The starting design is a 75-residue minibinder, largely helical, that the prediction cannot place on its target with any certainty. The target is a zinc finger DksA/TraR C4-type domain-containing protein from Dermatophilaceae, possibly a single domain of it. Nothing here has been measured: all structures and effects on binding are computed.

Target: MAPTPDVLEHLRELRREAGSRVAQFEASVRELGQLRNDSDTDDEHDPEGTTVTWERATQDAGARAAREHLAELDAAIARVEAGWDGTCRGCGRPIPAERLVARPSADQCVTCAARHR

Starting design: SSSKERKVRNNLKMFYDYMIEYEDPSEEDLKFIIILLELIKEIIDELGFSDEVKDMVDEILEKAKKRLKAVKEAQ

Structure prediction before any mutation:
């Protein structure tokens, strides 16, 4: 039996919320960067840390991690929509809904995932 | 000036509201919020905004750091 409709709906809700957060945070970065660029700072003649700091924030900050999380959620939703049965690869029992919500890419229950190989 | 300060205040309000609305923010979201708050703090220092705005940033940043610590300890 595929994961219950409740799990799929929770994943979709998480996806909507995460997508909204990513959009809000990215807009915030853009707006704050513009505020800084619109100030009377010397900008190009002061090349040290300030410019590098904003590039670091926009390129490798949590926004990238948040996009990676979105991709994980999209993949988890897609496999359920494609008919994945929601069972643990290790024991064959259903993976608990709470685990699928917390770890959207999980393919084993906590016990099997923790088992030392 | 007051327009720039209002935009900073609006962003601070958004981050504060996020921390209130989400009972279990993810570690990644908290790290991102902290990075943004520290960048906002740099803007505030460079542009010379009021002490009230500086106090707002420090309050929200402290709250975010406490929540990050709590999330890490709950793992």
């Amino acid at each position: 039996m595929a994961p219950t409709p409740d799990v799929l709906e929770h994943l979709r809700e998480l996806r909507r919320e995460a997508g909204s957060r990513v959009a809000q945070f990215e807009a915030s970065v853009r707006e704050l960067g513009q505020l800084r660029n619109d100030s009377d700072t010397d900008d190009e003649h002061d090349p040290e840390g300030t410019t590098v700091t904003w590039e670091r924030a926009t390129q490798d900050a949590g926004a990238r991690a948040a996009r990676e999380h979105l991709a994980e959620l999209d993949a988890a939703i897609a496999r359920v929509e494609a008919g994945w049965d929601g069972t643990c690869r290790g024991c064959g029992r259903p993976i608990p809904a709470e685990r699928l919500v917390a770890r959207p890419s999980a393919d084993q229950c906590v016990t099997c995932a923790a088992r030392h190989r | 000036s007051s327009s720039k300060e209002r935009k900073v205040r609006n962003n601070l309000k958004m981050f504060y509201d996020y921390m209130i609305e989400y009972e279990d923010p993810s570690e990644e979201d908290l790290k991102f919020i902290i990075i943004l708050l520290e960048l906002i703090k740099e803007i505030i220092d460079e542009l010379g905004f009021s002490d009230e705005v500086k106090d707002m940033v420090d309050e929200i940043l402290e709250k975010a750091k406490k929540r990050l610590k709590a999330v890490k300890e709950a793992q």

Edits always refer to the binder, and each variant is made from, and compared with, the best design so far.

## Variant 1: I35V/L39A

I35V/L39A is predicted to leave binding about the same. Both edits shorten hydrophobic side chains in the binder's second helix. The placement remains uncertain, so no contacts can be compared, and the starting design is kept.

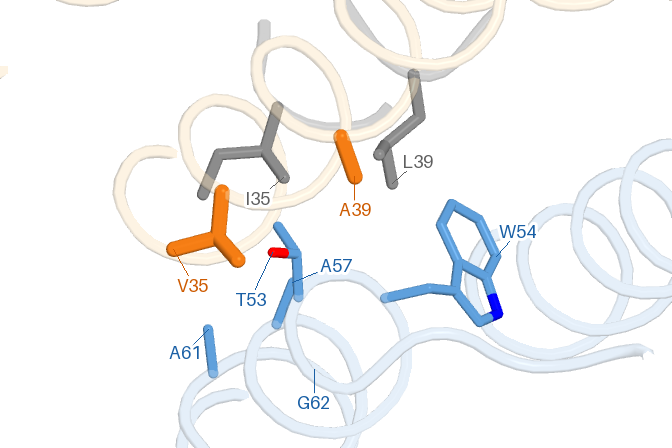
I35V and L39A are shown with target W54, A57 and A61, with old side chains in gray, new ones in orange and target residues in blue. In every panel, a dashed line is a polar contact in that particular model; the discussion ignores those that don't recur across predictions.

## Variant 2: M14Q/I40S

M14Q/I40S is expected to hurt binding. Each of the binder's first two helices trades a hydrophobic residue for a polar one. Lost nonpolar surface could be responsible, but there is no reliable model of the interface to confirm it.

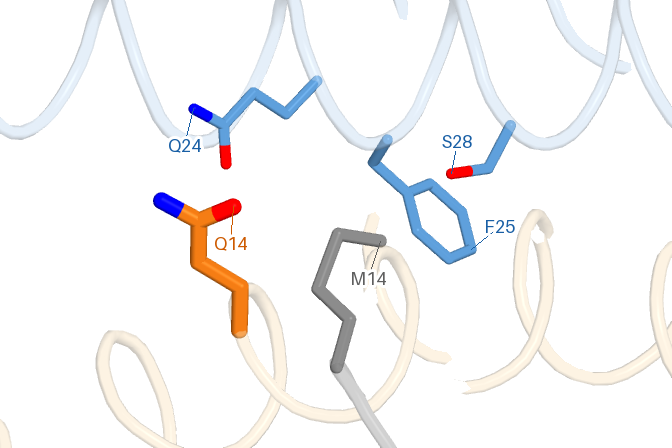
M14Q is shown with target Q24, F25 and S28.

## Variant 3: Y18W/L36V

With Y18W/L36V, predicted binding hardly moves. A larger aromatic in the first helix and a smaller hydrophobic residue in the second still leave the binder without a defined position.

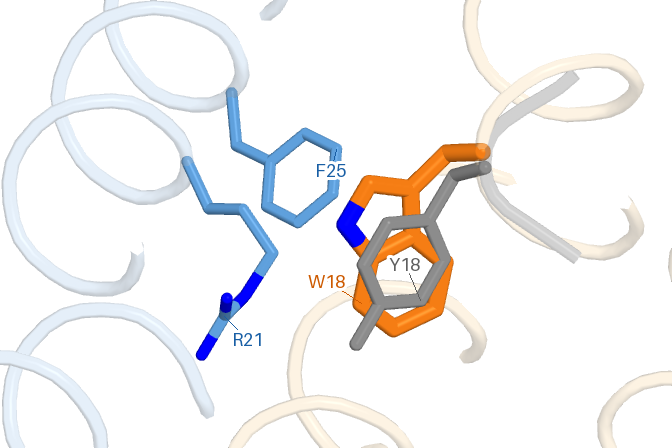
Y18W is shown with target R21 and F25.

## Variant 4: I33T/L36K

I33T/L36K is predicted to impair binding. It puts a hydroxyl and a positive charge on a hydrophobic stretch of the second helix. That may weaken a potential binding face, though the placement is too uncertain to tell.

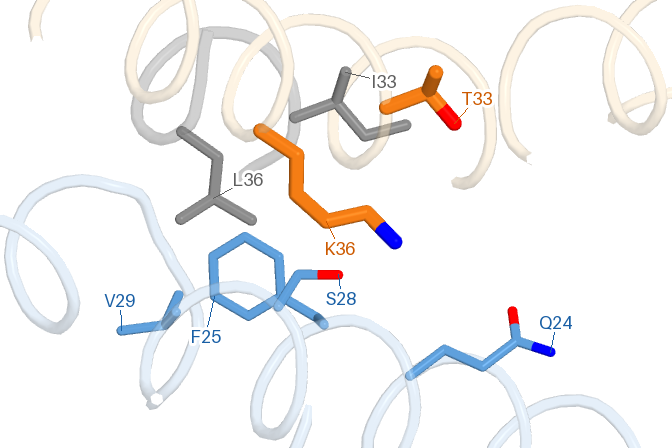
I33T and L36K are shown with target Q24, F25, S28 and V29.

## Variant 5: D29E/L36I

D29E/L36I is predicted to improve binding greatly, and the binder now has a defined position. In the second helix, E29 lies against target R21 and forms a salt bridge with it, while I36 meets target F25 and V29. Glutamate reaches farther than aspartate, and branched isoleucine may fit this hydrophobic patch better than leucine, but their contributions cannot be separated. Both edits are carried forward.

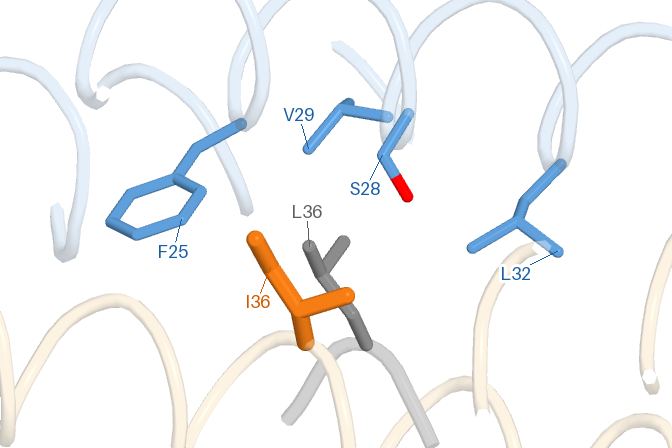
L36I is shown with target F25, S28, V29 and L32.

## Variant 6: N10R/E28G

N10R/E28G is expected to help. In the first helix, N10 has no lasting contact, whereas R10 forms a salt bridge with target E31. Near the start of the second helix, E28 rests against target A65, A66 and H69, and G28 only grazes the alanines. The new charge pair may account for the gain, as may the removal of a carboxylate from a mostly nonpolar spot. This becomes the best design so far.

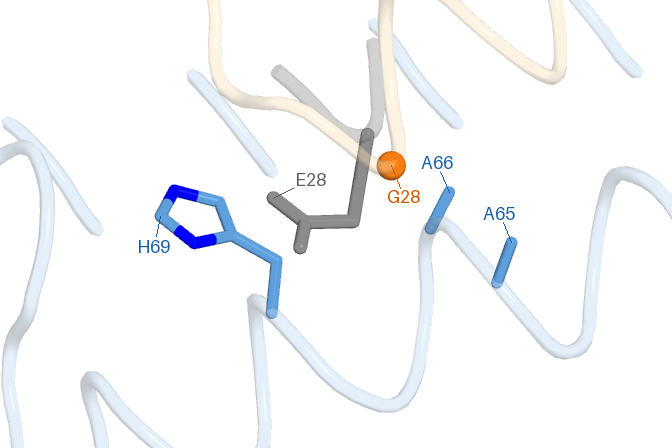
E28G is shown with target A65, A66 and H69.

## Variant 7: F32M/E42S

Predicted binding is impaired by F32M/E42S. Binder F32, in the second helix, sits among target F25, E26, G62 and A63. Methionine keeps F25 and G62 and reaches A66, but leaves E26 and A63. S42 touches target W54 in place of the salt bridge from E42 to target R36. Losing either the flat ring or the charge pair could outweigh the contacts gained.

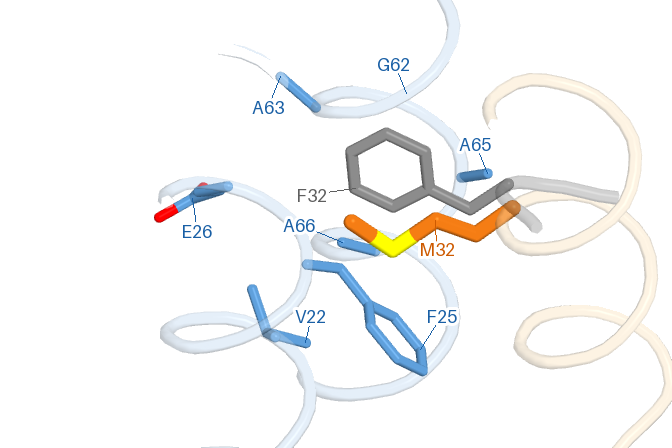
F32M is shown with target F25, E26, G62, A63 and A66.

## Variant 8: G28L/I43V

G28L/I43V is expected to hurt considerably. L28 extends to target E68 and H69, while the shorter V43, late in the second helix, keeps target R36 and exchanges target L32 for W54. Binder N11 also loses target L32, and binder S26 and F32 lose target H69 and E26, respectively. These scattered losses suggest that the binder shifts, pushed by the leucine or less well seated by the valine.

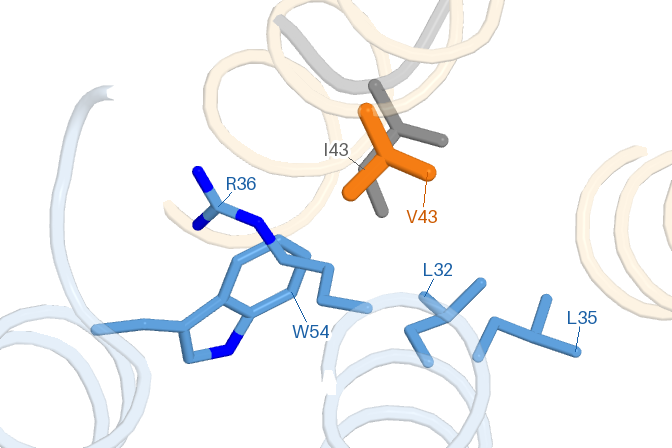
I43V is shown with target L32, L35, R36 and W54.

## Variant 9: Y18N/P25L

Y18N/P25L is predicted to improve binding. N18, in the first helix, keeps the contact that tyrosine makes with target R21. In the loop between the helices, P25 has no stable partner, but L25 also lies against R21. Binder Y22, M14 and K7 gain target E17, F25 and E31, respectively, suggesting that the first helix and loop settle more closely. Both edits are retained.

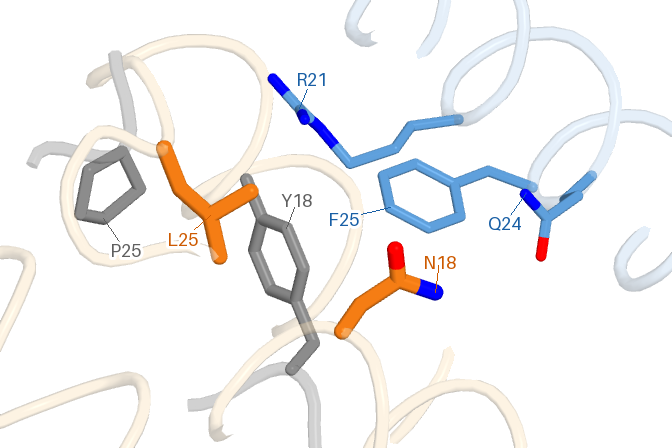
Y18N and P25L are shown with target R21, Q24 and F25.

## Variant 10: G28P/K31L

G28P/K31L is also expected to help. Where glycine only brushes the target, P28 rests on target A65 and H69. Proline is compact and often suits a helix's first turn, so it may add contact while stiffening the backbone. Neither K31 nor L31 engages the target steadily, so any effect there is probably indirect. Binder I35 gains target Q59, and the terminal Q75 forms a hydrogen bond with target R103. This is now the best design so far.

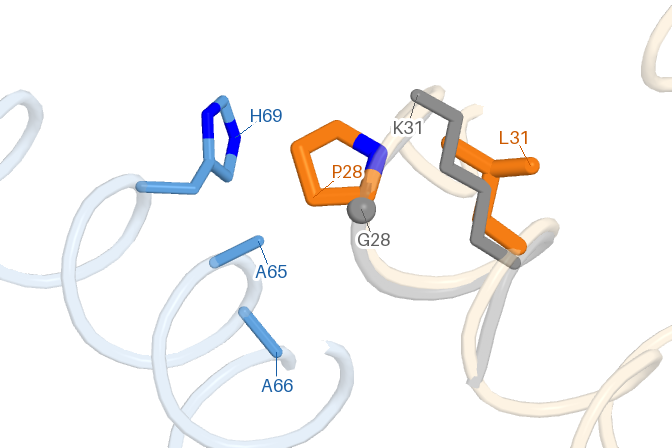
G28P and K31L are shown with target A65, A66 and H69.

## Variant 11: R10I/I33D

R10I/I33D is predicted to impair binding severely. I10 loses the salt bridge to target E31. D33 pairs with target R21 but gives up the contact of I33 with target F25, which binder M14 and F15 lose as well. The new charge pair seems a poor substitute for the old one and for hydrophobic cover around F25.

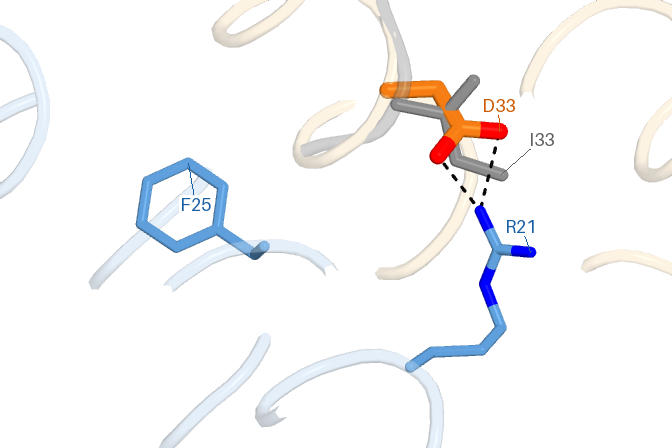
I33D is shown with target R21 and F25.

## Variant 12: R10H/E29W

The prediction for R10H/E29W is impaired binding. H10 does not engage target E31. W29 spreads across target A18, R21, V22, F25 and A66, but cannot form glutamate's salt bridge with R21. Binder K4 also loses its hydrogen bond to target S39. The broader contact apparently does not repay the lost polar interactions.

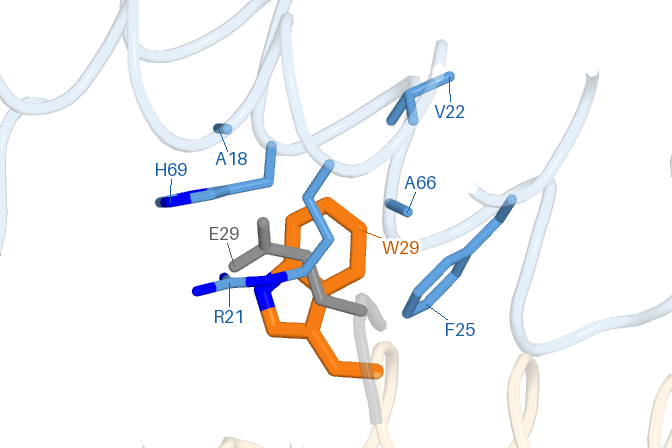
E29W is shown with target A18, R21, V22, F25 and A66.

## Variant 13: Y22D/F32W

Y22D/F32W is expected to hurt badly. In the loop, Y22 lies against target E17 and R21, whereas D22 only forms a salt bridge with R21. W32 adds target V22 and A66 but loses V29, and binder P28 and I35 separate from target H69 and Q59. The larger ring may lever the second helix away, although the missing tyrosine could also matter.

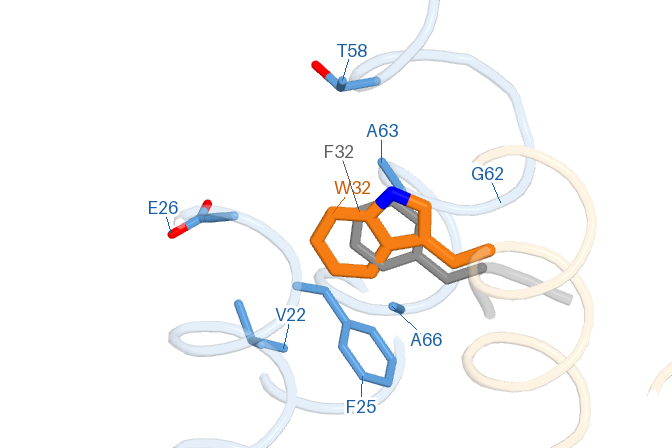
F32W is shown with target V22, F25, E26, G62, A63 and A66.

## Variant 14: I40A/E46D

I40A/E46D makes little difference to predicted binding. In the second helix, A40 keeps only a faint contact with target L32, and the shorter D46 loses the salt bridge to target R36. These interactions may be dispensable, or offset by new contacts from binder N11 to target S28 and binder I43 to target L35. The edits are not kept.

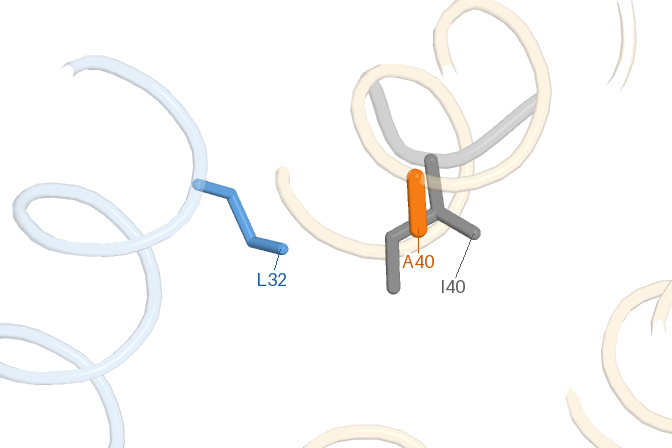
I40A is shown with target L32.

## Variant 15: D24N/E29D

A large impairment of binding is predicted for D24N/E29D. The loop edit removes a negative charge near target E17, which in principle relieves repulsion. D29 still pairs with target R21 but lacks glutamate's contact with target F25, and binder I35 loses target Q59. Together with variant 5, this suggests that length matters as well as charge at position 29, though neither variant isolates it.

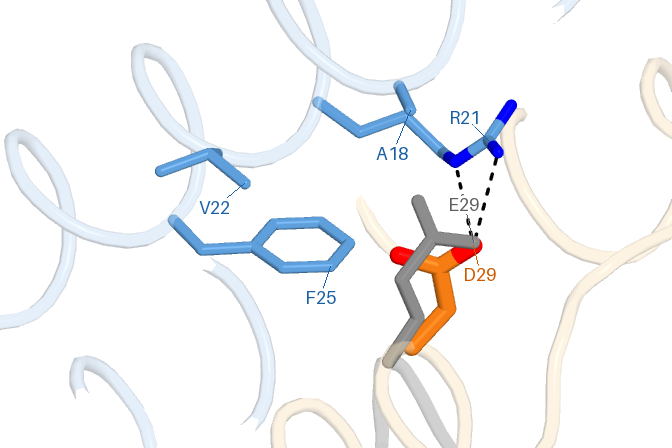
E29D is shown with target A18, R21, V22 and F25.

## Variant 16: F32L/I35S

F32L/I35S is expected to hurt. Leucine at binder position 32 keeps target F25, G62 and A63 and adds Q59, but loses E26 and V29. S35 only skims target T58 and Q59, against which isoleucine sits firmly. Both edits reduce nonpolar bulk in the middle of the interface, a plausible cause.

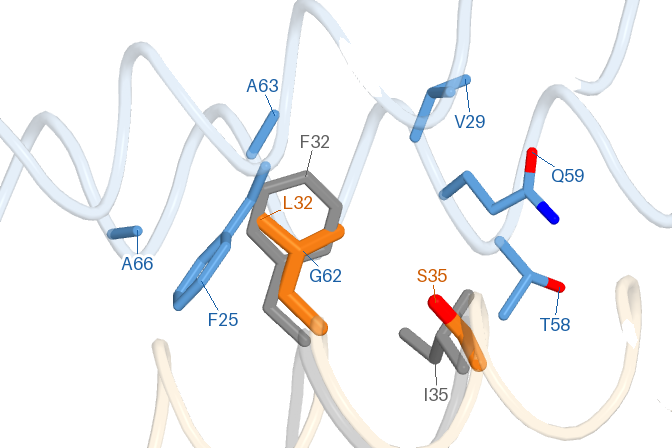
F32L and I35S are shown with target F25, V29, T58, Q59, G62 and A63.

## Variant 17: K4I/L25D

K4I/L25D is predicted to impair binding sharply, and the binder's placement becomes uncertain again. Before the edits, K4 in the first helix touches target L35 and forms a hydrogen bond with target S39, while binder L25 lies against target R21. Isoleucine cannot make that side-chain bond, and aspartate replaces a nonpolar contact with another charge in an acidic loop. Either could unseat the binder.

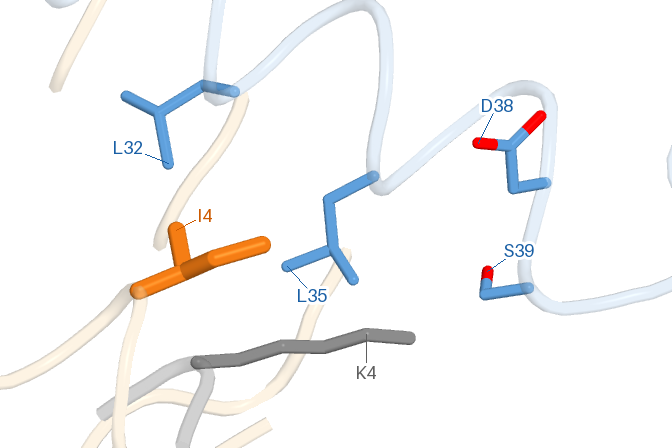
K4I is shown with target L32, L35, D38 and S39.

## Variant 18: V8I/F32M

V8I/F32M is expected to hurt. In the first helix, I8 makes firmer contact with target L35 than valine does. M32 keeps target F25 but moves toward R21, V22 and A66, leaving E26, V29, G62 and A63. Binder M14 loses target F25, and binder K4 loses its hydrogen bond. As in variant 7, methionine may hold the helix in position less well than phenylalanine.

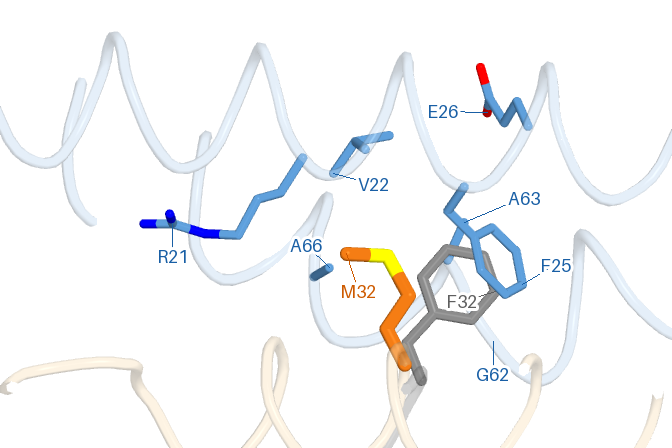
F32M is shown with target R21, V22, F25, E26, G62, A63 and A66.

## Variant 19: E42K/Q75L

Predicted binding is essentially unchanged by E42K/Q75L. E42 pairs with target R36 but sits near the like charge of target E55, whereas K42 pairs with E55 instead. L75 still touches target R103, without the hydrogen bond. One salt bridge appears to substitute for another, and the edits are not kept.

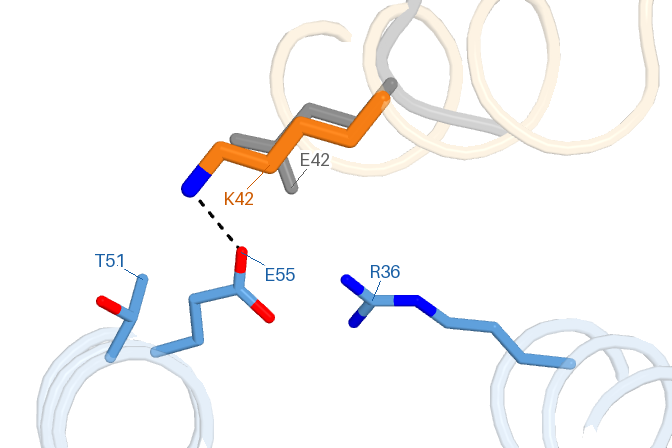
E42K is shown with target R36, T51 and E55.

## The final design

The best design overall is variant 10, which differs from the start by N10R/Y18N/P25L/E28P/D29E/K31L/L36I. It is predicted to bind far better than the starting design, with a confidently modelled interface.

Final design: SSSKERKVRRNLKMFYDNMIEYEDLSEPELLFIIIILELIKEIIDELGFSDEVKDMVDEILEKAKKRLKAVKEAQ

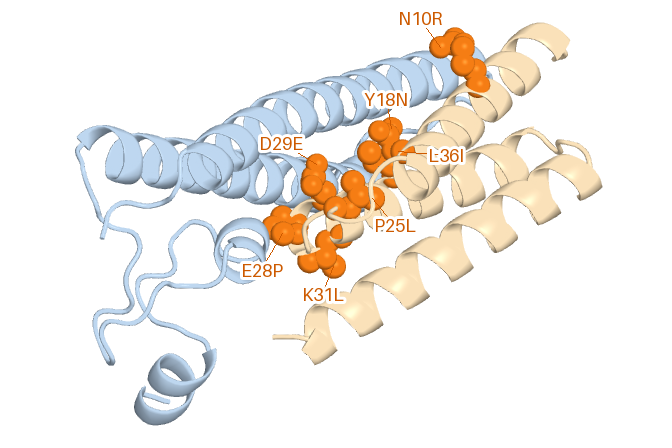
The whole final complex is shown with the target in pale blue, the binder in pale orange and the side chains that differ from the start as orange spheres.

## What the target wants

Because edits come in pairs, the role of each position is an inference. The predictions favor hydrophobic cover over target F25, V29 and L32. Binder M14, F15, F32, I33 and I36 surround F25, while binder L39 and I43 meet target L32 and binder I35 rests on target T58 and Q59. Phenylalanine is preferred at binder position 32, where it reaches across to target G62 and A63. Every variant with methionine, leucine or tryptophan there fares worse.

Around this core, the predictions favor glutamate at binder position 29 for target R21, arginine at 10 for target E31, and lysine at 4 for target S39. Target R21 also suits uncharged neighbors such as binder N18, Y22 and L25. A compact proline fits binder position 28, against target A65 and H69. Binder positions 42, 46 and 75 appear more tolerant.

The predictions argue against polar or charged residues at binder positions 33, 35 and 36, a bulky leucine at 28, and a shorter or uncharged residue at 29. They also disfavor trading nonpolar contacts for extra aspartates near target R21, even when a new salt bridge forms.